Interviewer: The target is bacterial phosphoglycerate mutase, with this sequence: MKTLFLIRHGENIWNREHRLGGWTDVPLTPLGRAQAAGLRPQLAGERFDAVWASDLVRAWKTAELAGFVPERVPELREIHFGRLEGRRWESLDPATQEAMMGFERFRAPGGEATLEVLERVTAFVDALPAGRHLIFSHAGVMRALLWLSGDLQIVPHTTVYVYEWPARRLVEVWRED

The starting minibinder is: MIDLKRFLKVETADEARENIRRLKEYAKDVAKYLDEEARKEFEEEVEKAIRELEKKIKSKEGV

Structure prediction before any mutation:
Amino acid sequence: MKTLFLIRHGENIWNREHRLGGWTDVPLTPLGRAQAAGLRPQLAGERFDAVWASDLVRAWKTAELAGFVPERVPELREIHFGRLEGRRWESLDPATQEAMMGFERFRAPGGEATLEVLERVTAFVDALPAGRHLIFSHAGVMRALLWLSGDLQIVPHTTVYVYEWPARRLVEVWRED
Amino acid sequence: MIDLKRFLKVETADEARENIRRLKEYAKDVAKYLDEEARKEFEEEVEKAIRELEKKIKSKEGV
């Protein structure tokens, strides 16, 4: 059994502008860096057997500011948005917006389909040894796992999701309630 | 989007005062890991949270 502690990176410059980031290596905003550092006391009482991050700067920098030295892997990258990268959400046609919100049927032109993201993410987590894994990644990756468990939702920045694998079960979300 | 809301969950004025103290200690600790630009934005969010706690103290003491 593997316990996955999943964290979406802190706010980046294109999140602030409502632009699709994908594989474009957009850095964290000042607020995003503060969000990342604020994870330190939340995670201080936890033990992890391994720490992983997407190799995109916003994700591995979040891990570093949270007090960890992650192994950086391309398998944890956000969906490749292809020709949509840099586009504002509001500039997309409604059918594209609807497909993105629904997860299963979206494919970025010149990029990835959401089901291709799911495939590479599930292969990655299948290859992990048993234990407690801290994972810094992106909304698309986390939504893929949440879709598998029937918990598809909007994933806030720097919110910890605790997920069991291979059970495909969301155990808890560390919320501010 | 900084997780400061946990400090705002108080039932009494004494709890709010204690959480102001705890929040200031938390902020001092976290700020040392931030560059100047990020620290400025973080400290602004901390100040907002402190003012909210101060409002709760006044409300709970009837002033």
């Amino acid at each position: 059994m593997k316990t996955l502690f999943l964290i979406r990176h802190g706010e980046n410059i294109w999140n602030r502008e409502h632009r699709l980031g994908g594989w474009t290596d957009v850095p964290l905003t000042p607020l995003g860096r503060a969000q990342a550092a604020g994870l330190r006391p939340q995670l201080a009482g936890e033990r992890f057997d391994a720490v992983w991050a997407s190799d995109l700067v916003r994700a591995w920098k979040t891990a570093e500011l949270a007090g960890f030295v992650p192994e950086r892997v391309p398998e944890l990258r956000e969906i490749h948005f292809g020709r949509l990268e840099g586009r504002r959400w509001e500039s997309l046609d409604p059918a594209t917006q609807e497909a993105m919100m629904g997860f299963e049927r979206f494919r970025a032109p010149g990029g990835e389909a959401t089901l291709e993201v799911l495939e590479r993410v599930t292969a990655f987590v299948d290859a992990l040894p048993a234990g407690r894994h801290l994972i810094f990644s992106h909304a698309g990756v986390m939504r893929a796992l949440l879709w598998l468990s029937g918990d598809l939702q909007i994933v806030p920045h720097t919110t910890v999701y605790v997920y069991e694998w291979p059970a495909r079960r969301l155990v808890e979300v560390w919320r501010e309630d | 989007m900084i997780d400061l809301k946990r400090f705002l969950k108080v039932e009494t004025a004494d709890e709010a005062r204690e959480n102001i103290r705890r929040l200031k200690e938390y902020a001092k600790d976290v700020a040392k890991y931030l560059d100047e630009e990020a620290r400025k934005e973080f400290e602004e969010e901390v100040e907002k949270a402190i003012r909210e706690l101060e409002k709760k103290i006044k409300s709970k003491e009837g002033v």

Designer: Every structure and outcome here is computed, and none is measured.

Interviewer: The first round puts Y26F into the binder. What happens?

Designer: It is predicted to be harmless. Binder Tyr26 rests against target Pro41 and hydrogen-bonds to the backbone of target Gly38. Phenylalanine keeps the proline contact but lacks the hydroxyl for that bond, which suggests the bond adds little. The starting design remains the parent, the best so far, on which the next round builds.

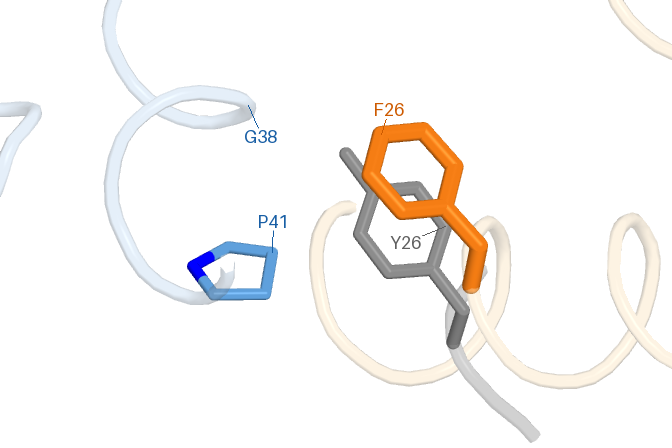
Y26F beside target Gly38 and Pro41, with the old side chain gray, the new one orange and target residues blue. In every panel, a dashed line is a polar contact in that particular model; the text goes by what most predictions agree on, which may be fewer bonds.

Interviewer: What about K9E/V30M?

Designer: Predicted binding is much weaker. In the parent, Val30 sits against target Ala37, while Lys9 only grazes target Glu176 and Asp177. The variant cannot be placed reliably on the target. Methionine may be too long, or glutamate may be repelled by those acids, but this pair cannot separate the two.

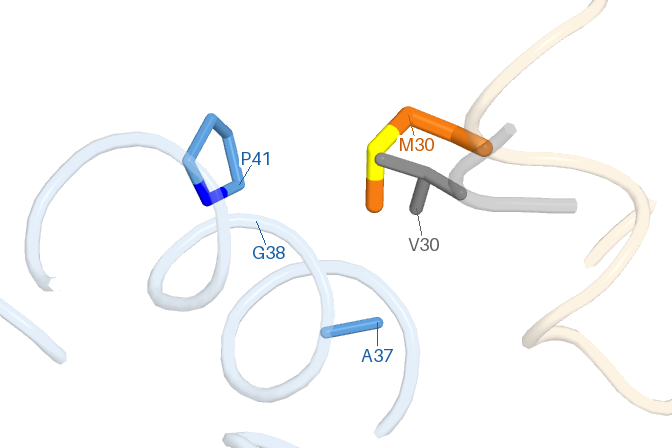
V30M with target Ala37, Gly38 and Pro41.

Interviewer: And Y33N/A38E?

Designer: That comes out far behind in the prediction. Binder Tyr33 originally lies against target Arg40, and binder Ala38 against target Pro30, but no dependable binding arrangement emerges afterward. Either the lost ring or the larger, charged replacement for alanine could be responsible.

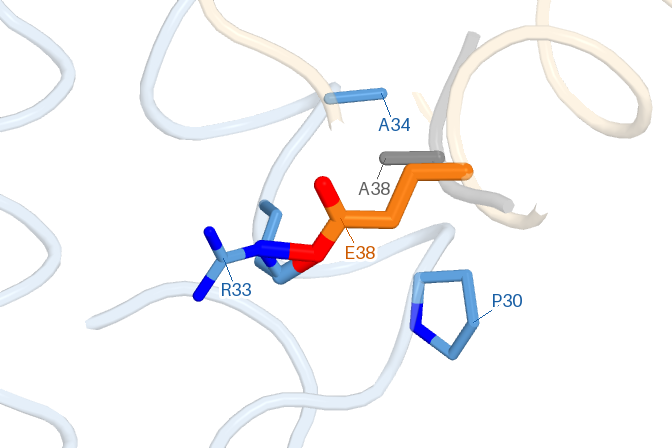
A38E near target Pro30, Arg33 and Ala34.

Interviewer: How does D3Y fare?

Designer: It is predicted to be helpful, and the variant becomes the parent. Asp3, in the binder's first helix, holds a negative charge close to target Glu176. Tyrosine instead meets target Leu31 and Gln35. Binder Arg6 gains a salt bridge to Glu176, while binder Ile2 leaves target Leu31 and Ala34. Relief of repulsion and the new packing are both plausible reasons.

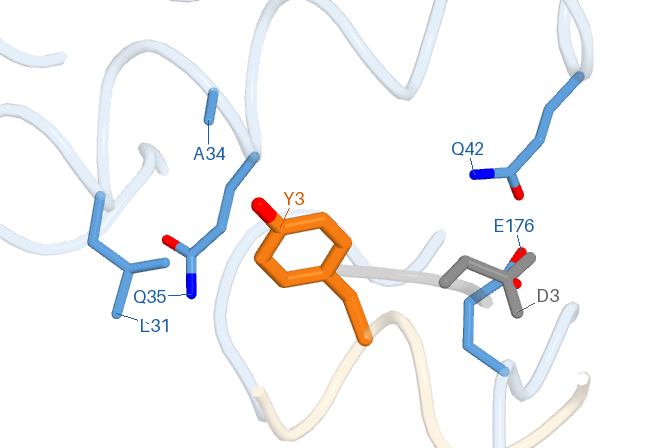
D3Y among target Leu31, Ala34, Gln35, Gln42 and Glu176.

Interviewer: What does D35Y do on that parent?

Designer: It is predicted to be very harmful. Asp35, in the loop between the binder's second and third helices, forms a salt bridge with target Arg33. With tyrosine, the binder has no convincing position on the target. Losing the charge pair is a likely cause, though the added bulk may matter too.

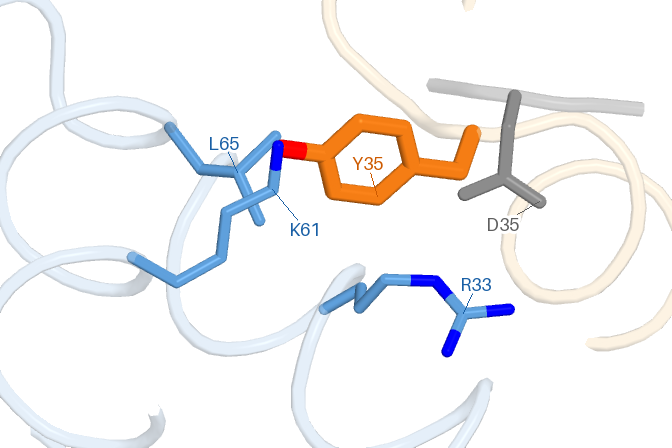
D35Y overlaid on the parent's pose, with target Arg33, Lys61 and Leu65.

Interviewer: And A38D?

Designer: Predicted binding is far weaker. Ala38, on the binder's third helix, tucks against target Pro30 and Arg33, and the aspartate variant yields no trustworthy complex. An acid near arginine might look attractive, but the space apparently suits a small nonpolar group.

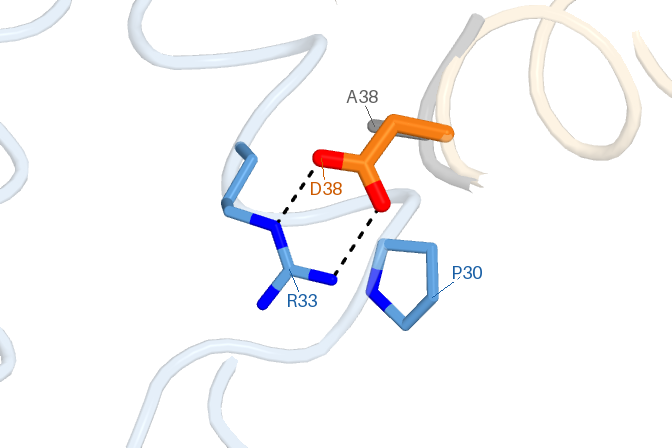
A38D next to target Pro30 and Arg33.

Interviewer: What happens with Y33N alone?

Designer: It comes out level in the prediction, so the parent stays. Asparagine gives up tyrosine's packing against target Arg40 and only brushes that residue and target Leu65, while binder Tyr3 picks up contact with target Glu176. The ring seems dispensable, which points toward A38E as the trouble in the earlier pair.

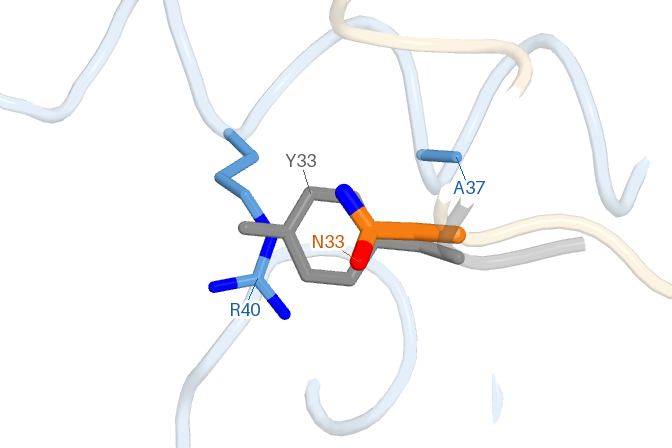
Y33N with target Ala37 and Arg40.

Interviewer: How about D35S/A38S?

Designer: The pair falls far behind in the prediction. The parent's Asp35 pairs with target Arg33, and its Ala38 fits against target Pro30 and Arg33. With two serines, the binding mode is uncertain. One substitution removes a charge and the other makes a snug contact polar, and either could be costly.

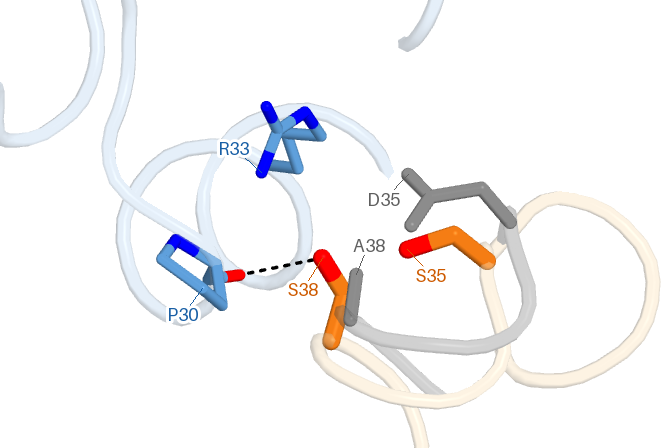
D35S and A38S beside target Pro30 and Arg33.

Interviewer: What does Y33H give?

Designer: Predicted binding is about the same. Histidine still lies against target Arg40 and adds a hydrogen bond to it. Elsewhere, binder Leu34 gains contact with target Arg33, and binder Glu41 loses its salt bridge to target Arg16. These changes may offset one another or simply matter little. The parent keeps tyrosine.

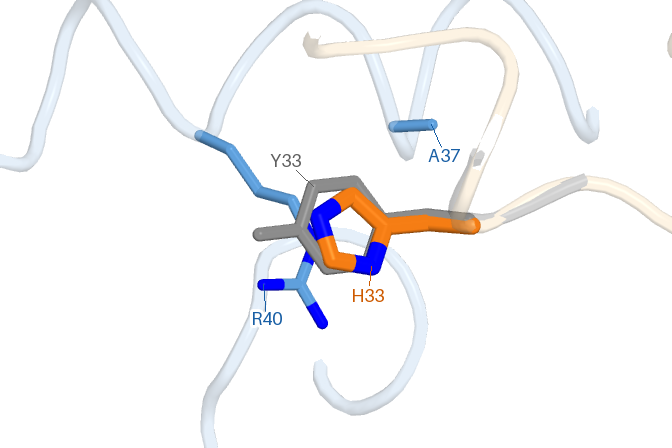
Y33H near target Ala37 and Arg40.

Interviewer: And Y3D/K9F?

Designer: Together they are predicted to be very harmful. In the parent, Tyr3 meets target Leu31 and Gln35, and Lys9 hydrogen-bonds to the backbone of target Asp177. The variant has no reliable placement. Aspartate undoes an earlier gain, and a phenylalanine side chain cannot make lysine's bond, but their shares of the loss are unknown.

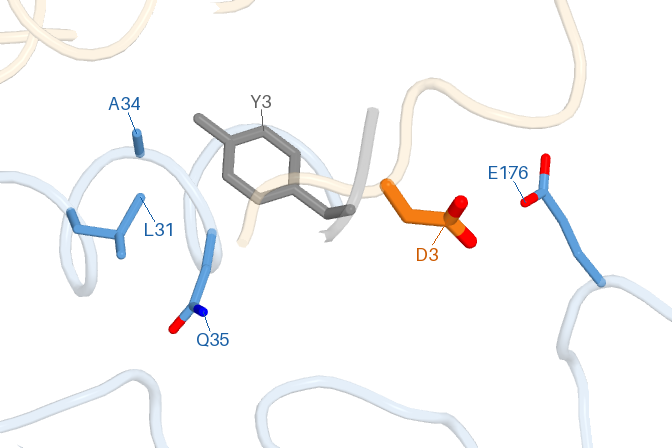
Y3D with target Leu31, Ala34, Gln35 and Glu176.

Interviewer: What about A16P?

Designer: Predicted binding is weaker. Neither residue at binder position 16 makes steady contact with the target, yet the binder shifts. Its Tyr3 leaves target Leu31, its Arg6 loses the bridge to target Glu176, and its Lys9 loses the bond to target Asp177, although its Lys5 gains contact with Glu176. Proline restricts the backbone and may disturb the second helix, affecting the interface from a distance.

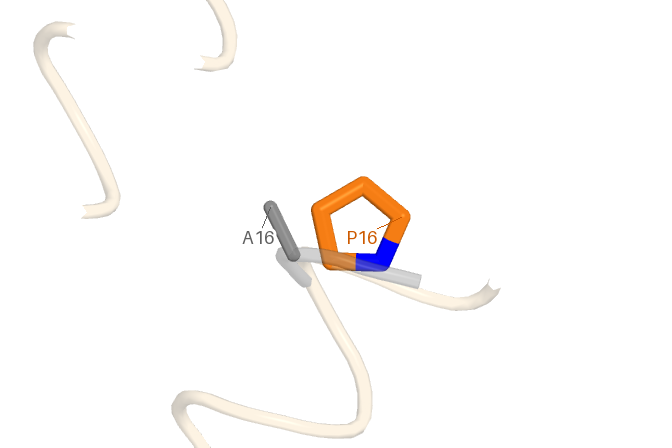
A16P, with the old binder overlaid on the new pose.

Interviewer: How does D35T/E41K do?

Designer: It comes out far behind in the prediction. The parent's Asp35 and Glu41 form salt bridges with target Arg33 and Arg16 respectively, and Glu41 also touches target Pro30. No credible complex emerges with both acids replaced. Lysine could also be repelled by Arg16, but neither substitution can be blamed individually.

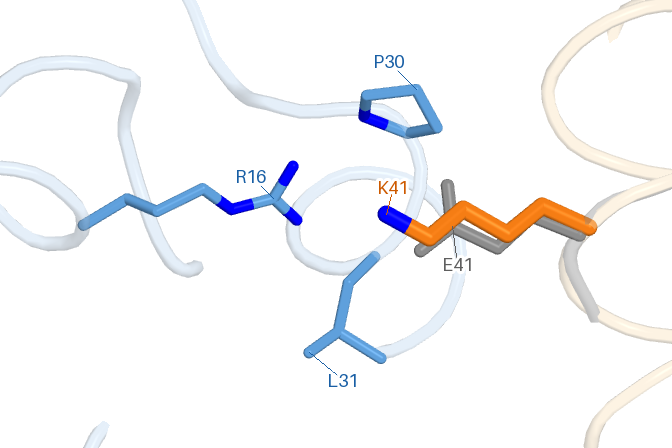
E41K overlaid on the parent's pose, with target Arg16, Pro30 and Leu31.

Interviewer: And V30M by itself?

Designer: Predicted binding is much weaker. Val30, on the binder's second helix, nestles against target Ala37 and Gly38, whereas methionine leaves the binder's position unresolved. Such small target residues let helices approach closely, probably leaving little room for a long side chain. This could account for the K9E/V30M result, though it leaves the effect of K9E open.

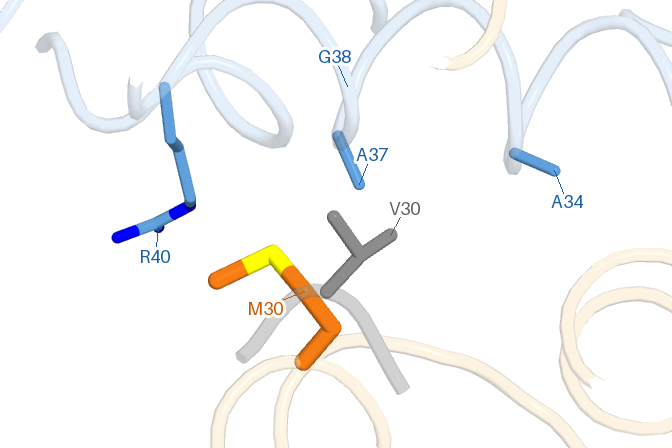
V30M among target Ala34, Ala37, Gly38 and Arg40.

Interviewer: What happens with Y33Q?

Designer: It is predicted to be harmful. Glutamine rests on target Arg40 as tyrosine does, binder Leu34 gains contact with target Arg33, and binder Arg6 loses its bridge to target Glu176. Since asparagine and histidine are tolerated here, the local contacts do not explain the decline.

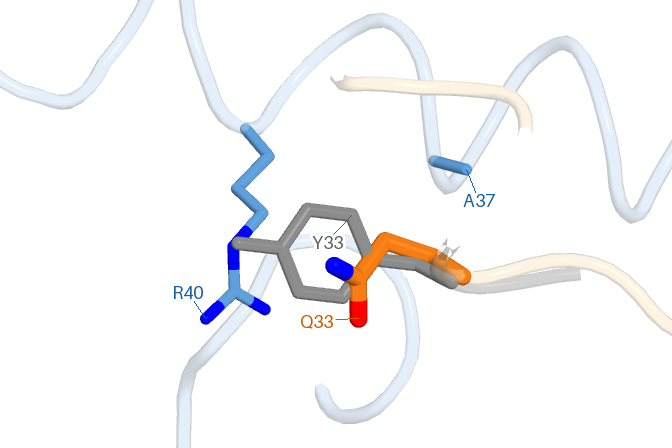
Y33Q beside target Ala37 and Arg40.

Interviewer: How about E41V?

Designer: Predicted binding is stronger, and E41V joins D3Y in the parent. Glu41, on the binder's third helix, bridges to target Arg16 and touches target Pro30. Valine gives up the bridge but packs against both Pro30 and target Leu31. That nonpolar patch appears to favor a compact hydrophobic partner over a charged one.

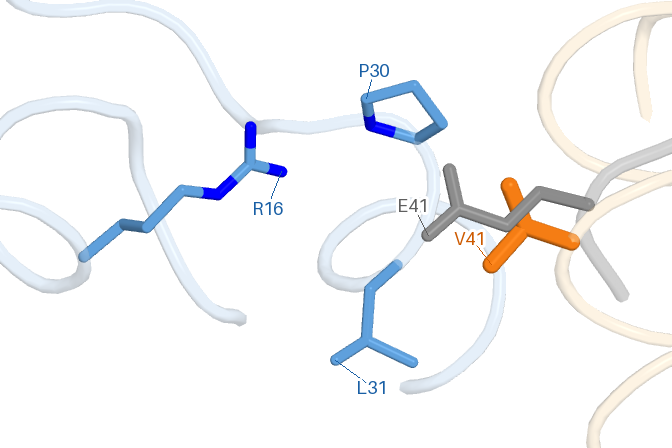
E41V with target Arg16, Pro30 and Leu31.

Interviewer: What does I2N/D29E do?

Designer: It comes out ahead in the prediction, and both substitutions are carried forward. Binder Ile2 only skims target Glu176, and asparagine skims that residue and target Pro156. Either acid at binder position 29 hardly reaches target Pro41. Elsewhere, binder Met1 settles against target Ala34 and Gln35, binder Tyr3 moves from Gln35 to target Gln42, and binder Arg6 loses its bridge to Glu176. Repacking of the binder's N-terminus may explain the gain, but neither substitution can take the credit alone.

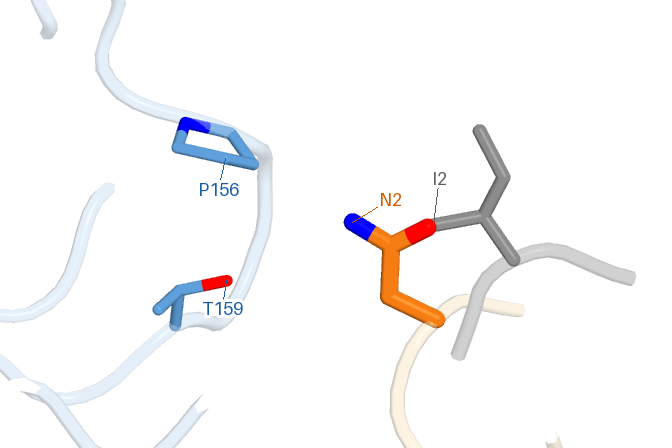
I2N near target Pro156 and Thr159.

Interviewer: And Y3K/Y26V?

Designer: Predicted binding is weaker. Where binder Tyr3 leans on target Gln42, lysine contacts target Gly38, Gln42 and Thr158, hydrogen-bonds to Gln42 and the Thr158 backbone, and bridges to target Glu176. Binder Val26 keeps target Pro41 but loses tyrosine's packing and hydrogen bond at Gly38. Binder Leu34 gains contact with target Arg33, and binder Arg6 comes away from Glu176. Losing the ring at position 26 may outweigh lysine's new contacts, though lysine could carry its own cost.

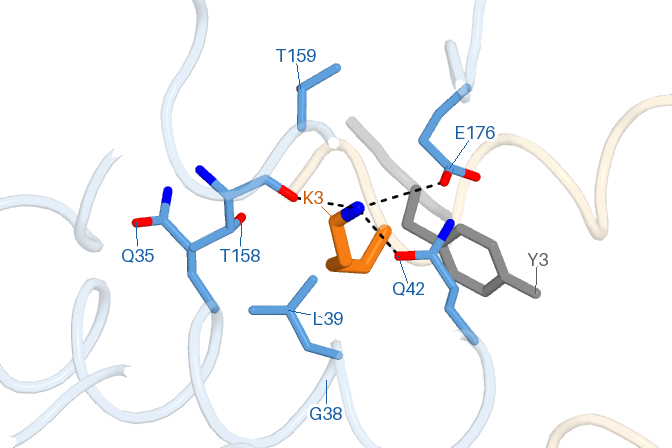
Y3K with nearby target residues, including Gly38, Gln42, Thr158 and Glu176.

Interviewer: What about Y3S?

Designer: It is predicted to be harmless, and the parent is unchanged. Serine loses tyrosine's packing on target Gln42, making only glancing contact with it and target Glu176, while binder Arg6 regains its bridge to Glu176. This suggests D3Y helps mostly by removing the acid, although the parent now differs at other positions.

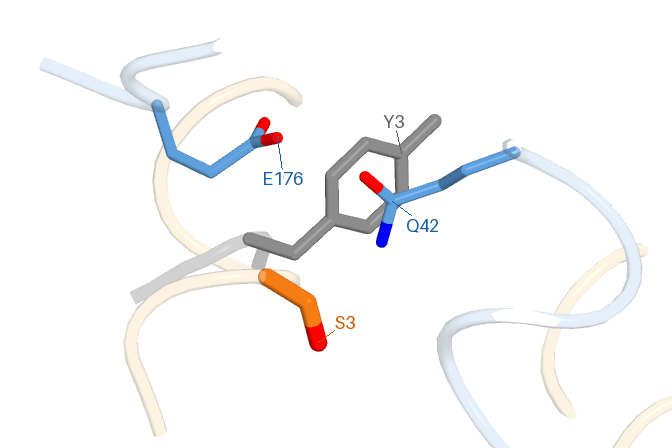
Y3S beside target Gln42 and Glu176.

Interviewer: And D35K?

Designer: That lands far behind in the prediction. Binder Asp35's salt bridge to target Arg33 disappears, lysine finds no lasting partner, and binder Glu37 loses its own bridge to the same arginine. Every variant lacking Asp35 fares much worse, consistent with a need for negative charge there.

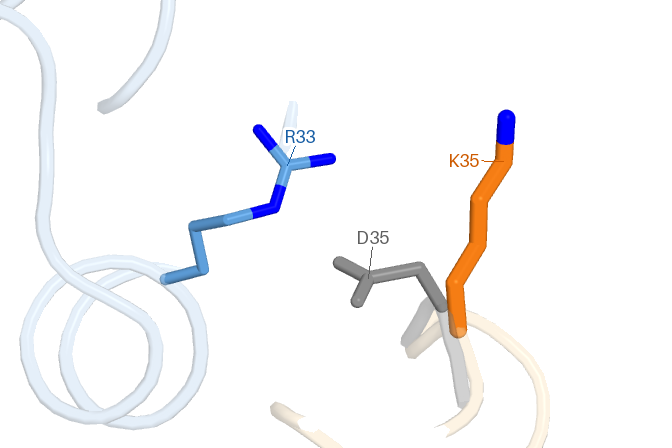
D35K with target Arg33.

Interviewer: Which design is best overall?

Designer: The one carrying I2N/D3Y/D29E/E41V. Its predicted binding is far stronger than that of the starting design, and its interface is modelled with confidence.

Its sequence is: MNYLKRFLKVETADEARENIRRLKEYAKEVAKYLDEEARKVFEEEVEKAIRELEKKIKSKEGV

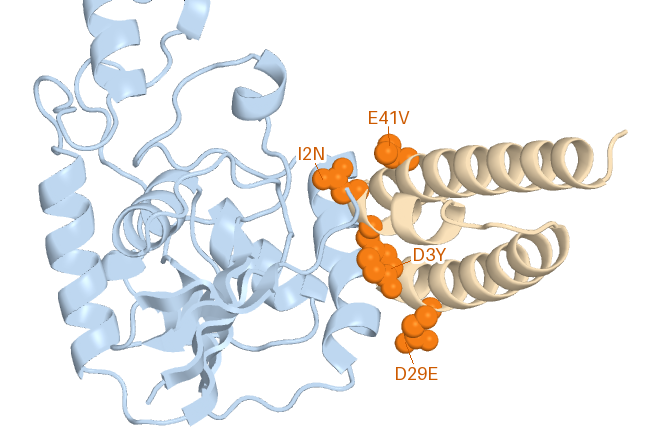
The whole final complex, with the target pale blue, the binder pale orange and side chains that differ from the start as orange spheres.

Interviewer: What does this target want from a binder?

Designer: The predictions favor a close fit along the target's helical stretch from Pro30 to Gln42. The clearest preferences on the binder are Asp35 facing target Arg33, compact Val30 against target Ala37 and Gly38, and small Ala38 against target Pro30. Binder Leu34 and Phe42 cover target Ala34, and binder Glu37 also pairs with Arg33, though no round varies them.

At binder position 41, hydrophobic valine is favored over glutamate beside target Pro30 and Leu31. Binder position 26 accepts tyrosine or phenylalanine against target Pro41, and position 3 does well with a neutral residue, large or small, near target Glu176. Binder position 33 takes tyrosine, histidine or asparagine, with glutamine less favored.

The predictions argue against an acid at binder position 3 or 38, a long side chain at 30, proline at 16, and giving up the negative charge at 35.